The target is the bacterial competence protein ComFB, and the binder is a nanobody; each is numbered straight along the chain shown.

Target (ComFB): MEIHNYMEEAVKEVLDGILSQREDVCKCDVCRSDMMAWALNRLPSKYVATQKGRVYTKLDEINIQFKTDIIKEVVRAVEYVKDKPRH

Starting binder, the first template: QVQLVESGGGLVQAGGSLRLSCAASGNIGDISIVGWYRQTPGSQRELVATILFERGGGAGNTNYVDSVKGRFTISGDNAKNTVYLQMSSLKPEDTAVYYCNLENIKKYDDDDDEYWGQGTQVTVSS

Predicted complex (target, then binder):
């Protein structure tokens, strides 16, 4: 059994989708990491216990309202980092 | 201020199709989430589908409730500030008042502006 925070996977998937549509923001590793961290700190954790190599929770199995909440925080993170890049 | 006007509802036989429109007037801001909700008498409004609008014309990150996946498609026309819900393979259980909802997403702030339309009736007969 392993414990991991599913929210990290969810945020990464949402962020990748949003950034694929944006040409006005930096997508370097530093900026992506800052966006991830900003969003994750403002979302509840979703720790799950899984067997090694198994997926316990999928993004498409999450309640539509909860998924919408993730999208909101990721969008805010993108705008925040766009305004204050560390490079 | 934003005003939302829904249209496209009506009576249709099971298996039929309808397209709902939600036209937004006013300043919808740089980033908005638009959602279609539906409500039957005696129940709470249920979120059916969402779409993200971003500055620069992108419309993506669509989401659907499981009961409509593969049958409903949400889309947007950034030039007209309009969101559509294409409903296909309609079932009697899809009968409801459909409402459009728009939230302006603000930086750093949880107090997003939220707007609702007046609703449009969809009735699916068997």

Every structure and every verdict on binding below is a structure prediction model's presumably reasonable guess, not a measured result.

Q: In the template, CDR3's Y108 packs against the target's Y80, D110 sits near the target's E73 with like charge, and CDR2's G58 has no steady contact. Would G58Y, Y108H and D110E together be a predicted gain or loss for binding to the target?

A: Neither one, by the prediction; the template stays. Y58 now packs on the target's Q21, H108 still packs on Y80, and E110 has no steady contact. Histidine is also a flat ring, which may be why so little changes at Y80.

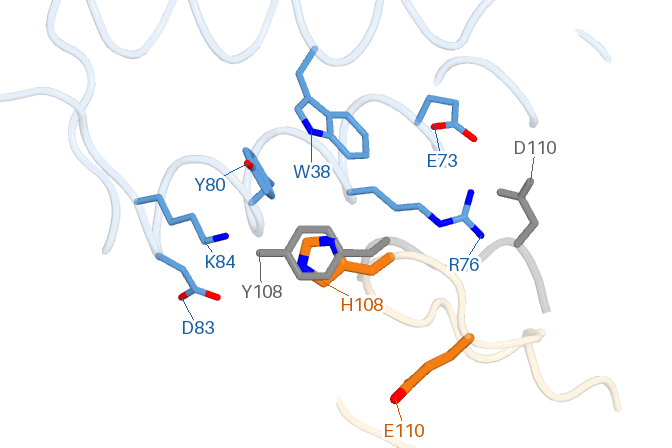
Close-up of the Y108H and D110E swaps, with old side chains gray, new ones orange and target residues blue, among them E73, R76 and Y80. The close-ups each come from a single predicted structure, whose polar contacts are dashed; the discussion ignores those that don't recur across predictions.

Q: D112 in CDR3 forms a salt bridge with the target's R76. In CDR2, R55 lies near the target's K82, like charge beside like, and A59 has no steady contact. Is the binder predicted to bind the target better with R55Y, A59N and D112W?

A: No, about the same, so the template is unchanged. W112 gives up the salt bridge but packs on the target's K72 and V75, while Y55 and N59 find no steady contact. Elsewhere I105 gains V75, but I33, K107 and Y108 each lose a contact. The tryptophan's broad surface possibly makes up for the lost charge pair.

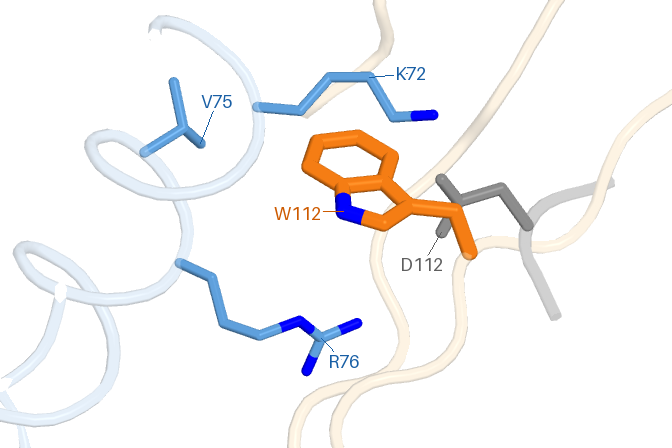
Close-up of the D112W swap beside the target's K72, V75 and R76.

Q: L52 in CDR2 packs on the target's I18 and V75. R55 and D110 each sit near a like charge, K82 and E73 respectively. What do L52G, R55P and D110H do to predicted binding?

A: They weaken it by a large margin, and the template stays. The model settles on no reliable placement for this mutant, so its new contacts can't be read. Glycine has no side chain to replace leucine's greasy one, a plausible part of the loss, but the three swaps can't be separated here.

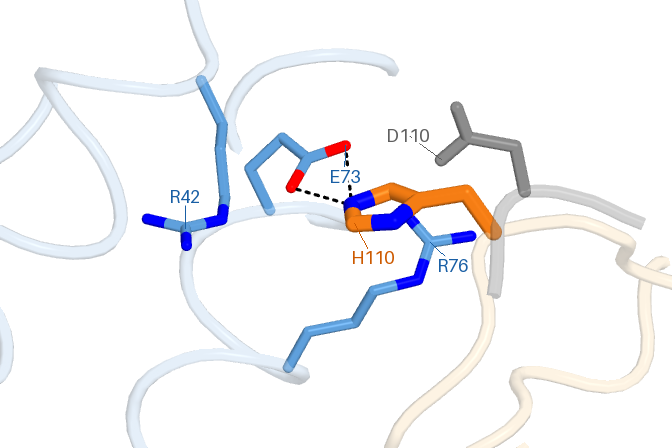
Close-up of the D110H swap, with the target's R42, E73 and R76.

Q: D112 again starts with its salt bridge to the target's R76, R55 with its like-charged neighbor K82, and G58 with no steady contact. Would R55G, G58E and D112S be a predicted gain or loss for binding to the target?

A: Neither one is predicted, and the template holds. S112 only grazes R76, and G55 and E58 make no steady contact. As with D112W, the salt bridge disappears without a predicted penalty, so it is probably not a main support of this interface.

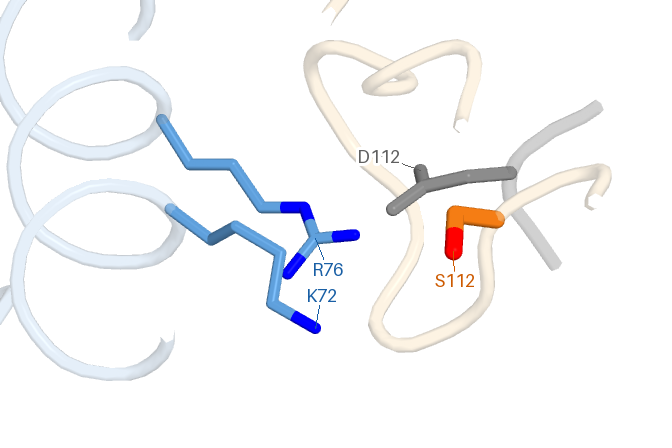
Close-up of the D112S swap, with the target's K72 and R76.

Q: D109 in CDR3 makes only slight contact with the target's R76, and G58 in CDR2 has no steady contact. Is the binder predicted to bind the target better with G58P and D109K?

A: Yes, better; both swaps are carried into the new template. K109 packs on R76, I105 adds V75, and K107 trades E79 for Y80, while Y108 loses Y80. P58 still has no steady contact. Lysine and arginine carry like charges, so the benefit, if it comes from K109, more likely lies in the lysine's long carbon chain. The pair was not tested apart.

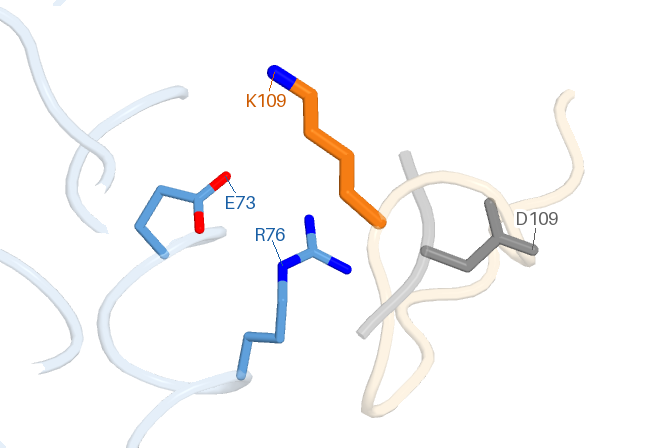
Close-up of the D109K swap, with the target's E73 and R76.

Q: Three CDR3 residues change. E103 forms a salt bridge with the target's K72; I105 packs on K72, V75 and R76; K107 packs on Y80 and pairs with D83. What do E103Y, I105V and K107S do to predicted binding?

A: They weaken it greatly, and the template stays. Y103 packs on K72, V105 keeps only V75, and S107 merely grazes R76. Y108 gains W38 and Y80, but K106 loses its backbone hydrogen bond to R76 and K109 its packing there. Valine and serine are smaller than the residues they replace, which probably costs contact, though the swaps can't be ranked.

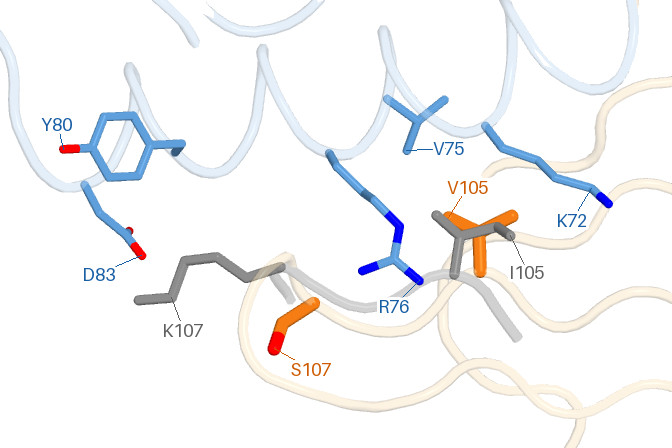
Close-up of the I105V and K107S swaps, with target residues including K72, V75, R76, Y80 and D83.

Q: K106 offers its backbone to the target's R76 in a hydrogen bond, and its CDR3 neighbor K109 packs on the same arginine. Would K106R and K109E be a predicted gain or loss for binding to the target?

A: A loss, by the prediction, so neither swap is kept. R106 retains the backbone bond, but E109 only brushes R42 and R76. Glutamate's charge is opposite to R76's, yet that doesn't rescue the mutant; its shorter side chain may simply cover less of the arginine.

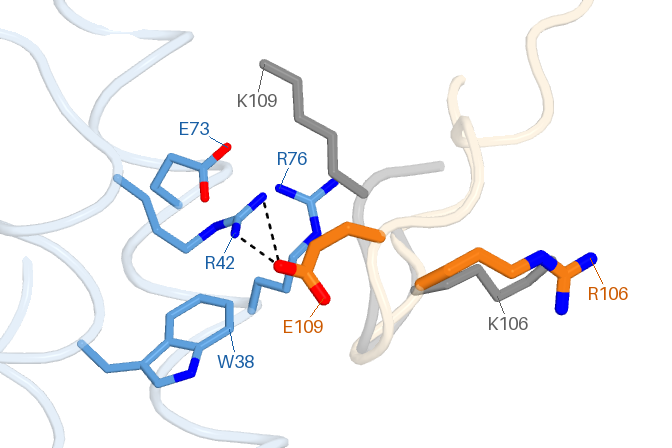
Close-up of the K106R and K109E swaps, with the target's W38, R42, E73 and R76.

Q: CDR1's I33 packs on the target's T68 and K72. In CDR3, K106 makes its backbone bond to R76, and K107 packs on Y80 while pairing with D83. Is the binder predicted to bind the target better with I33V, K106Q and K107R?

A: No, worse, and the template is unchanged. V33 keeps K72 but loses T68, Q106 keeps the backbone bond, and R107 forms salt bridges with both E79 and D83. The additional charge pairing doesn't prevent the loss. Valine's smaller side chain is one possible reason, though not an isolated one.

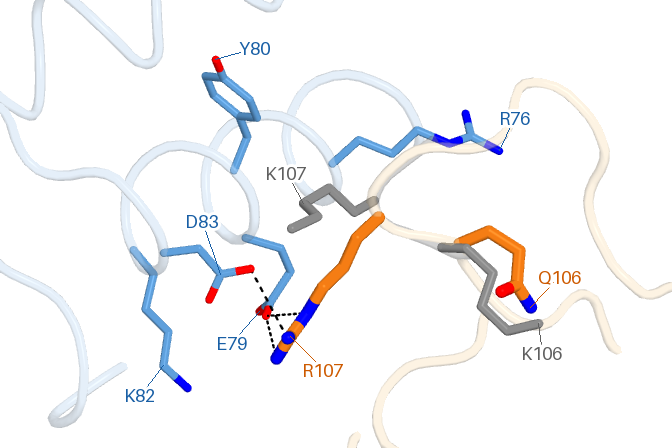
Close-up of the K106Q and K107R swaps, with the target's R76, E79, Y80, K82 and D83.

Q: D30 in CDR1 has no steady contact with the target, while K109 in CDR3 packs on its R76. What do D30H and K109G do to predicted binding?

A: They weaken it, and the template stays. H30 still makes no steady contact and G109 makes none either; Y108 gains Y80 as K107 loses it. Glycine has no side chain to lay against R76, the likeliest explanation, since position 30 touches nothing steadily before or after.

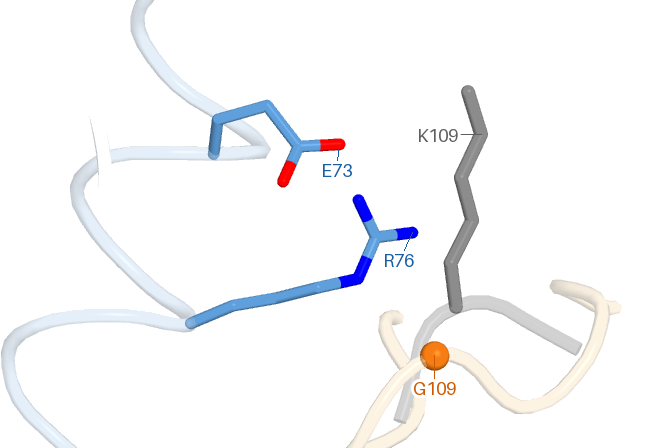
Close-up of the K109G swap, with the target's E73 and R76.

Q: All three swaps fall in CDR2. T50 only grazes the target's T68, E54 forms a salt bridge with R22, and G57 has no steady contact. Would T50F, E54Q and G57H be a predicted gain or loss for binding to the target?

A: A gain, by the prediction, and all three join the template. F50 packs on I64, K67, T68 and I71. Q54 hydrogen-bonds to R22 and to the backbone of I18, and also packs on R22. H57 has no steady contact yet, while L52 packs on I18 and I71. A large aromatic ring suits this partly greasy patch, which probably helps, though the swaps came together.

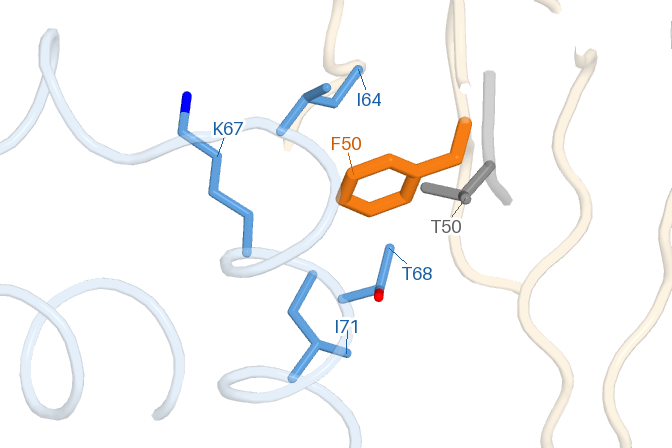
Close-up of the T50F swap, with the target's I64, K67, T68 and I71.

Q: In the current template I33 packs on the target's I71 and K72, and K106 makes its backbone hydrogen bond to R76. Is the binder predicted to bind the target better with I33L and K106I?

A: No, about the same, so neither swap is adopted. L33 packs on T68 instead, and I106 packs on V75 and E79 but gives up the backbone bond. N61 and E103 gain packing while K109 loses R76. Gains and losses may roughly cancel, as one greasy residue replaces another at position 33.

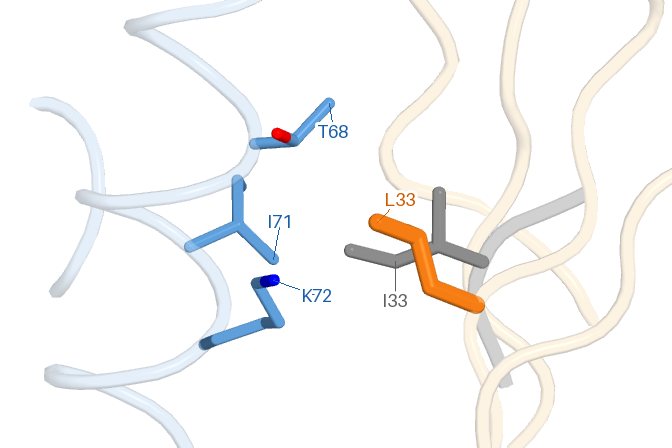
Close-up of the I33L swap, with the target's T68, I71 and K72.

Q: L52 packs on the target's I18 and I71; K107 packs on E79 and Y80 and pairs with D83; Y108 just touches R76. What do L52K, K107Q and Y108Q do to predicted binding?

A: They weaken it, and the template stays. K52 packs on V75 but loses I18 and I71, while Q107 and Q108 make only slight contacts. I33 also loses I71, and Q54 its packing on R22. Likely costs are a charged chain in a greasy spot and an uncharged one facing D83, but their shares are unknown.

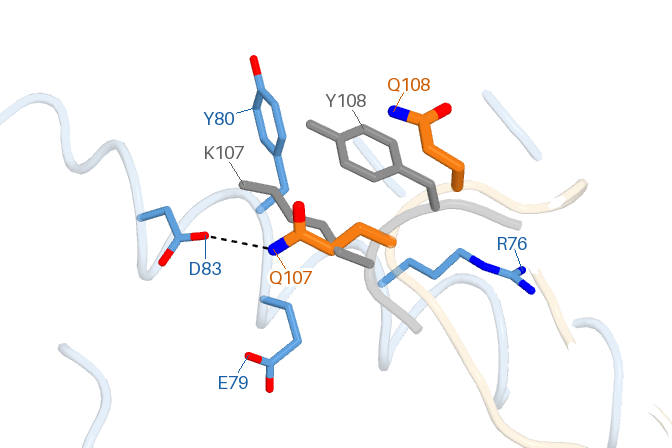
Close-up of the K107Q and Y108Q swaps, with the target's R76, E79, Y80 and D83.

Q: Q54 hydrogen-bonds to the target's R22 and to I18's backbone, and packs on R22. R55 now pairs with D24, though it also sits near R22, and K109 packs on R76. Would Q54R, R55F and K109N be a predicted gain or loss for binding to the target?

A: A loss, and a large one by the prediction; the template stays. R54 still packs on R22 but without its hydrogen bonds, F55 has no steady contact, and N109 only skims R76. Two arginines side by side probably repel, though the other swaps may share the blame.

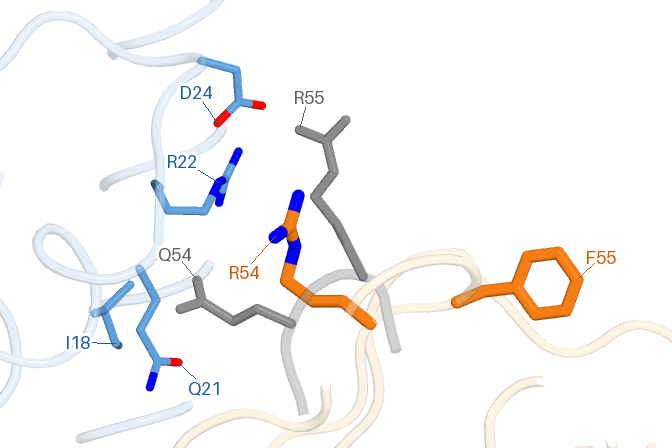
Close-up of the Q54R and R55F swaps, with the target's I18, Q21, R22 and D24.

Q: I33 packs on the target's I71 and K72, E103 forms a salt bridge with K72, and N104 has no steady contact. Is the binder predicted to bind the target better with I33L, E103I and N104Q?

A: Yes, better, and all three swaps enter the template. L33 packs on T68, I103 barely reaches K72, and Q104 makes no steady contact. N61 gains packing on I18 and a hydrogen bond to its backbone. These contacts don't fully explain the gain, as a salt bridge is lost. I33L was neutral alongside K106I, so it can't be given the credit here.

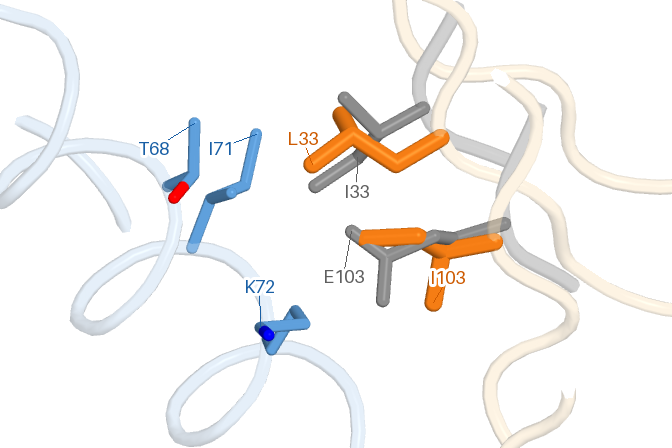
Close-up of the I33L and E103I swaps, with the target's T68, I71 and K72.

Q: H57 now hydrogen-bonds to the backbone of the target's Q21 and packs on R22. P58 lightly touches Q21, and K106 keeps its backbone bond to R76. What do H57S, P58H and K106S do to predicted binding?

A: They weaken it, so the template stays. S57 packs on Q21 but loses the hydrogen bond and R22; H58 touches Q21 as lightly as before, and S106 keeps the backbone bond. K107 pairs with D83, but N61 loses its bond to I18. Serine is probably too small to replace histidine's reach.

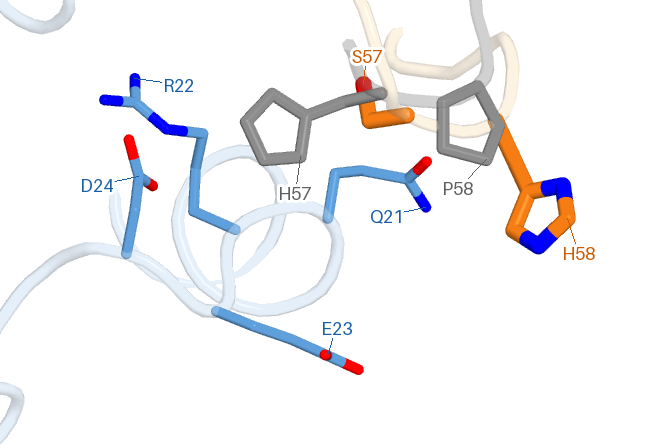
Close-up of the H57S and P58H swaps, with the target's Q21, R22, E23 and D24.

Q: F50 packs on the target's I64, K67, T68 and I71, P58 grazes Q21, and I105 packs on K72 and R76. Would F50T, P58G and I105W be a predicted gain or loss for binding to the target?

A: A loss, again a large one by the prediction, and the template is kept. T50 only grazes T68 and G58 has no steady contact. W105 packs on K72, V75 and R76 and hydrogen-bonds to K72's backbone, and D112 pairs with K72, yet these additions don't compensate. Losing the large ring at position 50 is a likely cause, not a proven one.

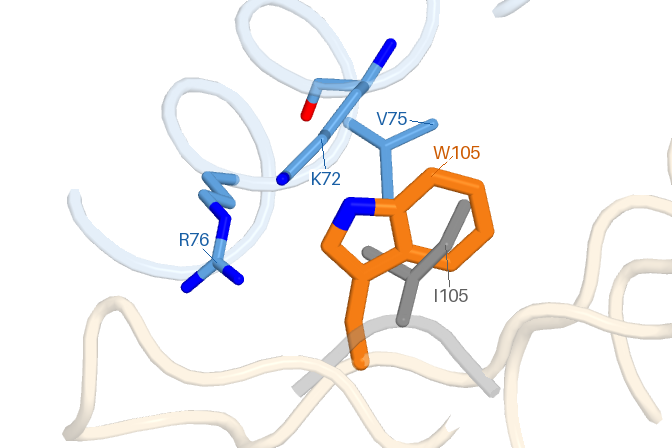
Close-up of the I105W swap, with the target's K72, V75 and R76.

Q: Three greasy positions change at once. I31 packs on the target's V75 and E79, L33 on T68, and I105 on K72 and R76. Is the binder predicted to bind the target better with I31K, L33I and I105E?

A: No, far worse, and the template stays. The model finds no dependable placement, so no new contacts can be described. Putting charges where two greasy side chains packed is a reasonable suspect, but which swap matters most is unknown.

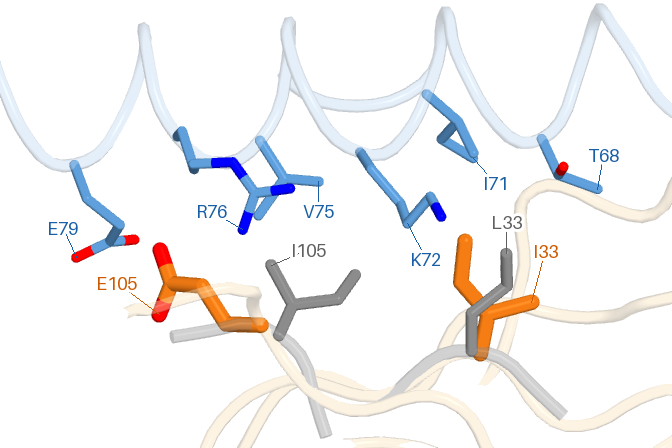
Close-up of the L33I and I105E swaps, laid onto the earlier design's pose, with target residues including T68, K72, V75 and R76.

Q: L33 packs on the target's T68, L52 on I18, I71 and V75, and Y108 only touches R76. What do L33H, L52P and Y108F do to predicted binding?

A: They weaken it severely, and the template stands. H33 still packs on T68, but P52 keeps only I71 and F108 has no steady contact. The whole binder shifts, and I31 loses V75 and E79 while H57 loses its bond to Q21. Proline's smaller side chain probably fills less of leucine's place, though the swaps aren't isolated.

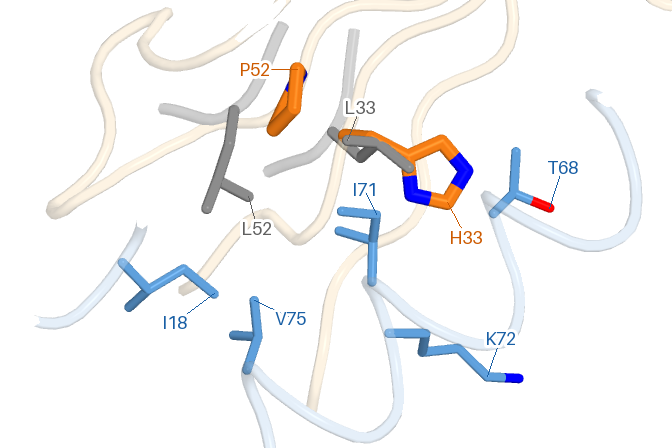
Close-up of the L33H and L52P swaps, with the target's I18, T68, I71, K72 and V75.

The best design overall is therefore the template from the I33L, E103I and N104Q mutant, which also carries T50F, E54Q, G57H, G58P and D109K. It is predicted to bind far better than the start.

Final binder: QVQLVESGGGLVQAGGSLRLSCAASGNIGDISLVGWYRQTPGSQRELVAFILFQRGHPAGNTNYVDSVKGRFTISGDNAKNTVYLQMSSLKPEDTAVYYCNLIQIKKYKDDDDEYWGQGTQVTVSS

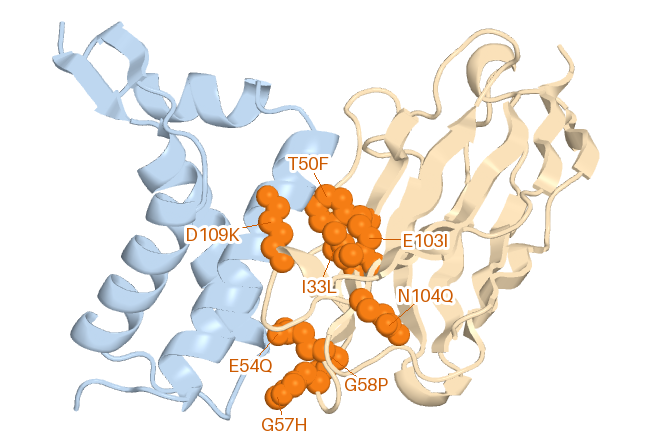
The whole final complex, target pale blue and binder pale orange, with side chains that differ from the start as orange spheres.

Q: What does this target want from a binder?

A: The predictions favor a greasy core. Positions 31, 33, 52 and 105 suit medium-sized greasy side chains: leucine at 52 outdoes glycine, lysine and proline, and isoleucine at 105 outdoes valine, tryptophan and glutamate, always with other swaps present. A large aromatic at 50 is favored over threonine. Around the target's R22 and Q21, the predictions favor polar glutamine at 54 and histidine at 57; arginine at 54 is best avoided. Near R76, lysine at 109 is favored over aspartate, glutamate, glycine and asparagine, and lysine at 107 over serine, arginine and glutamine, again with companions changing. Some positions look tolerant: 112 loses its salt bridge twice without predicted cost, and 106 bonds through its backbone, so its side chain seems less critical. The broad advice is to fill the greasy patch, keep charges out of it, and not count on an added contact or salt bridge to make up for a lost one.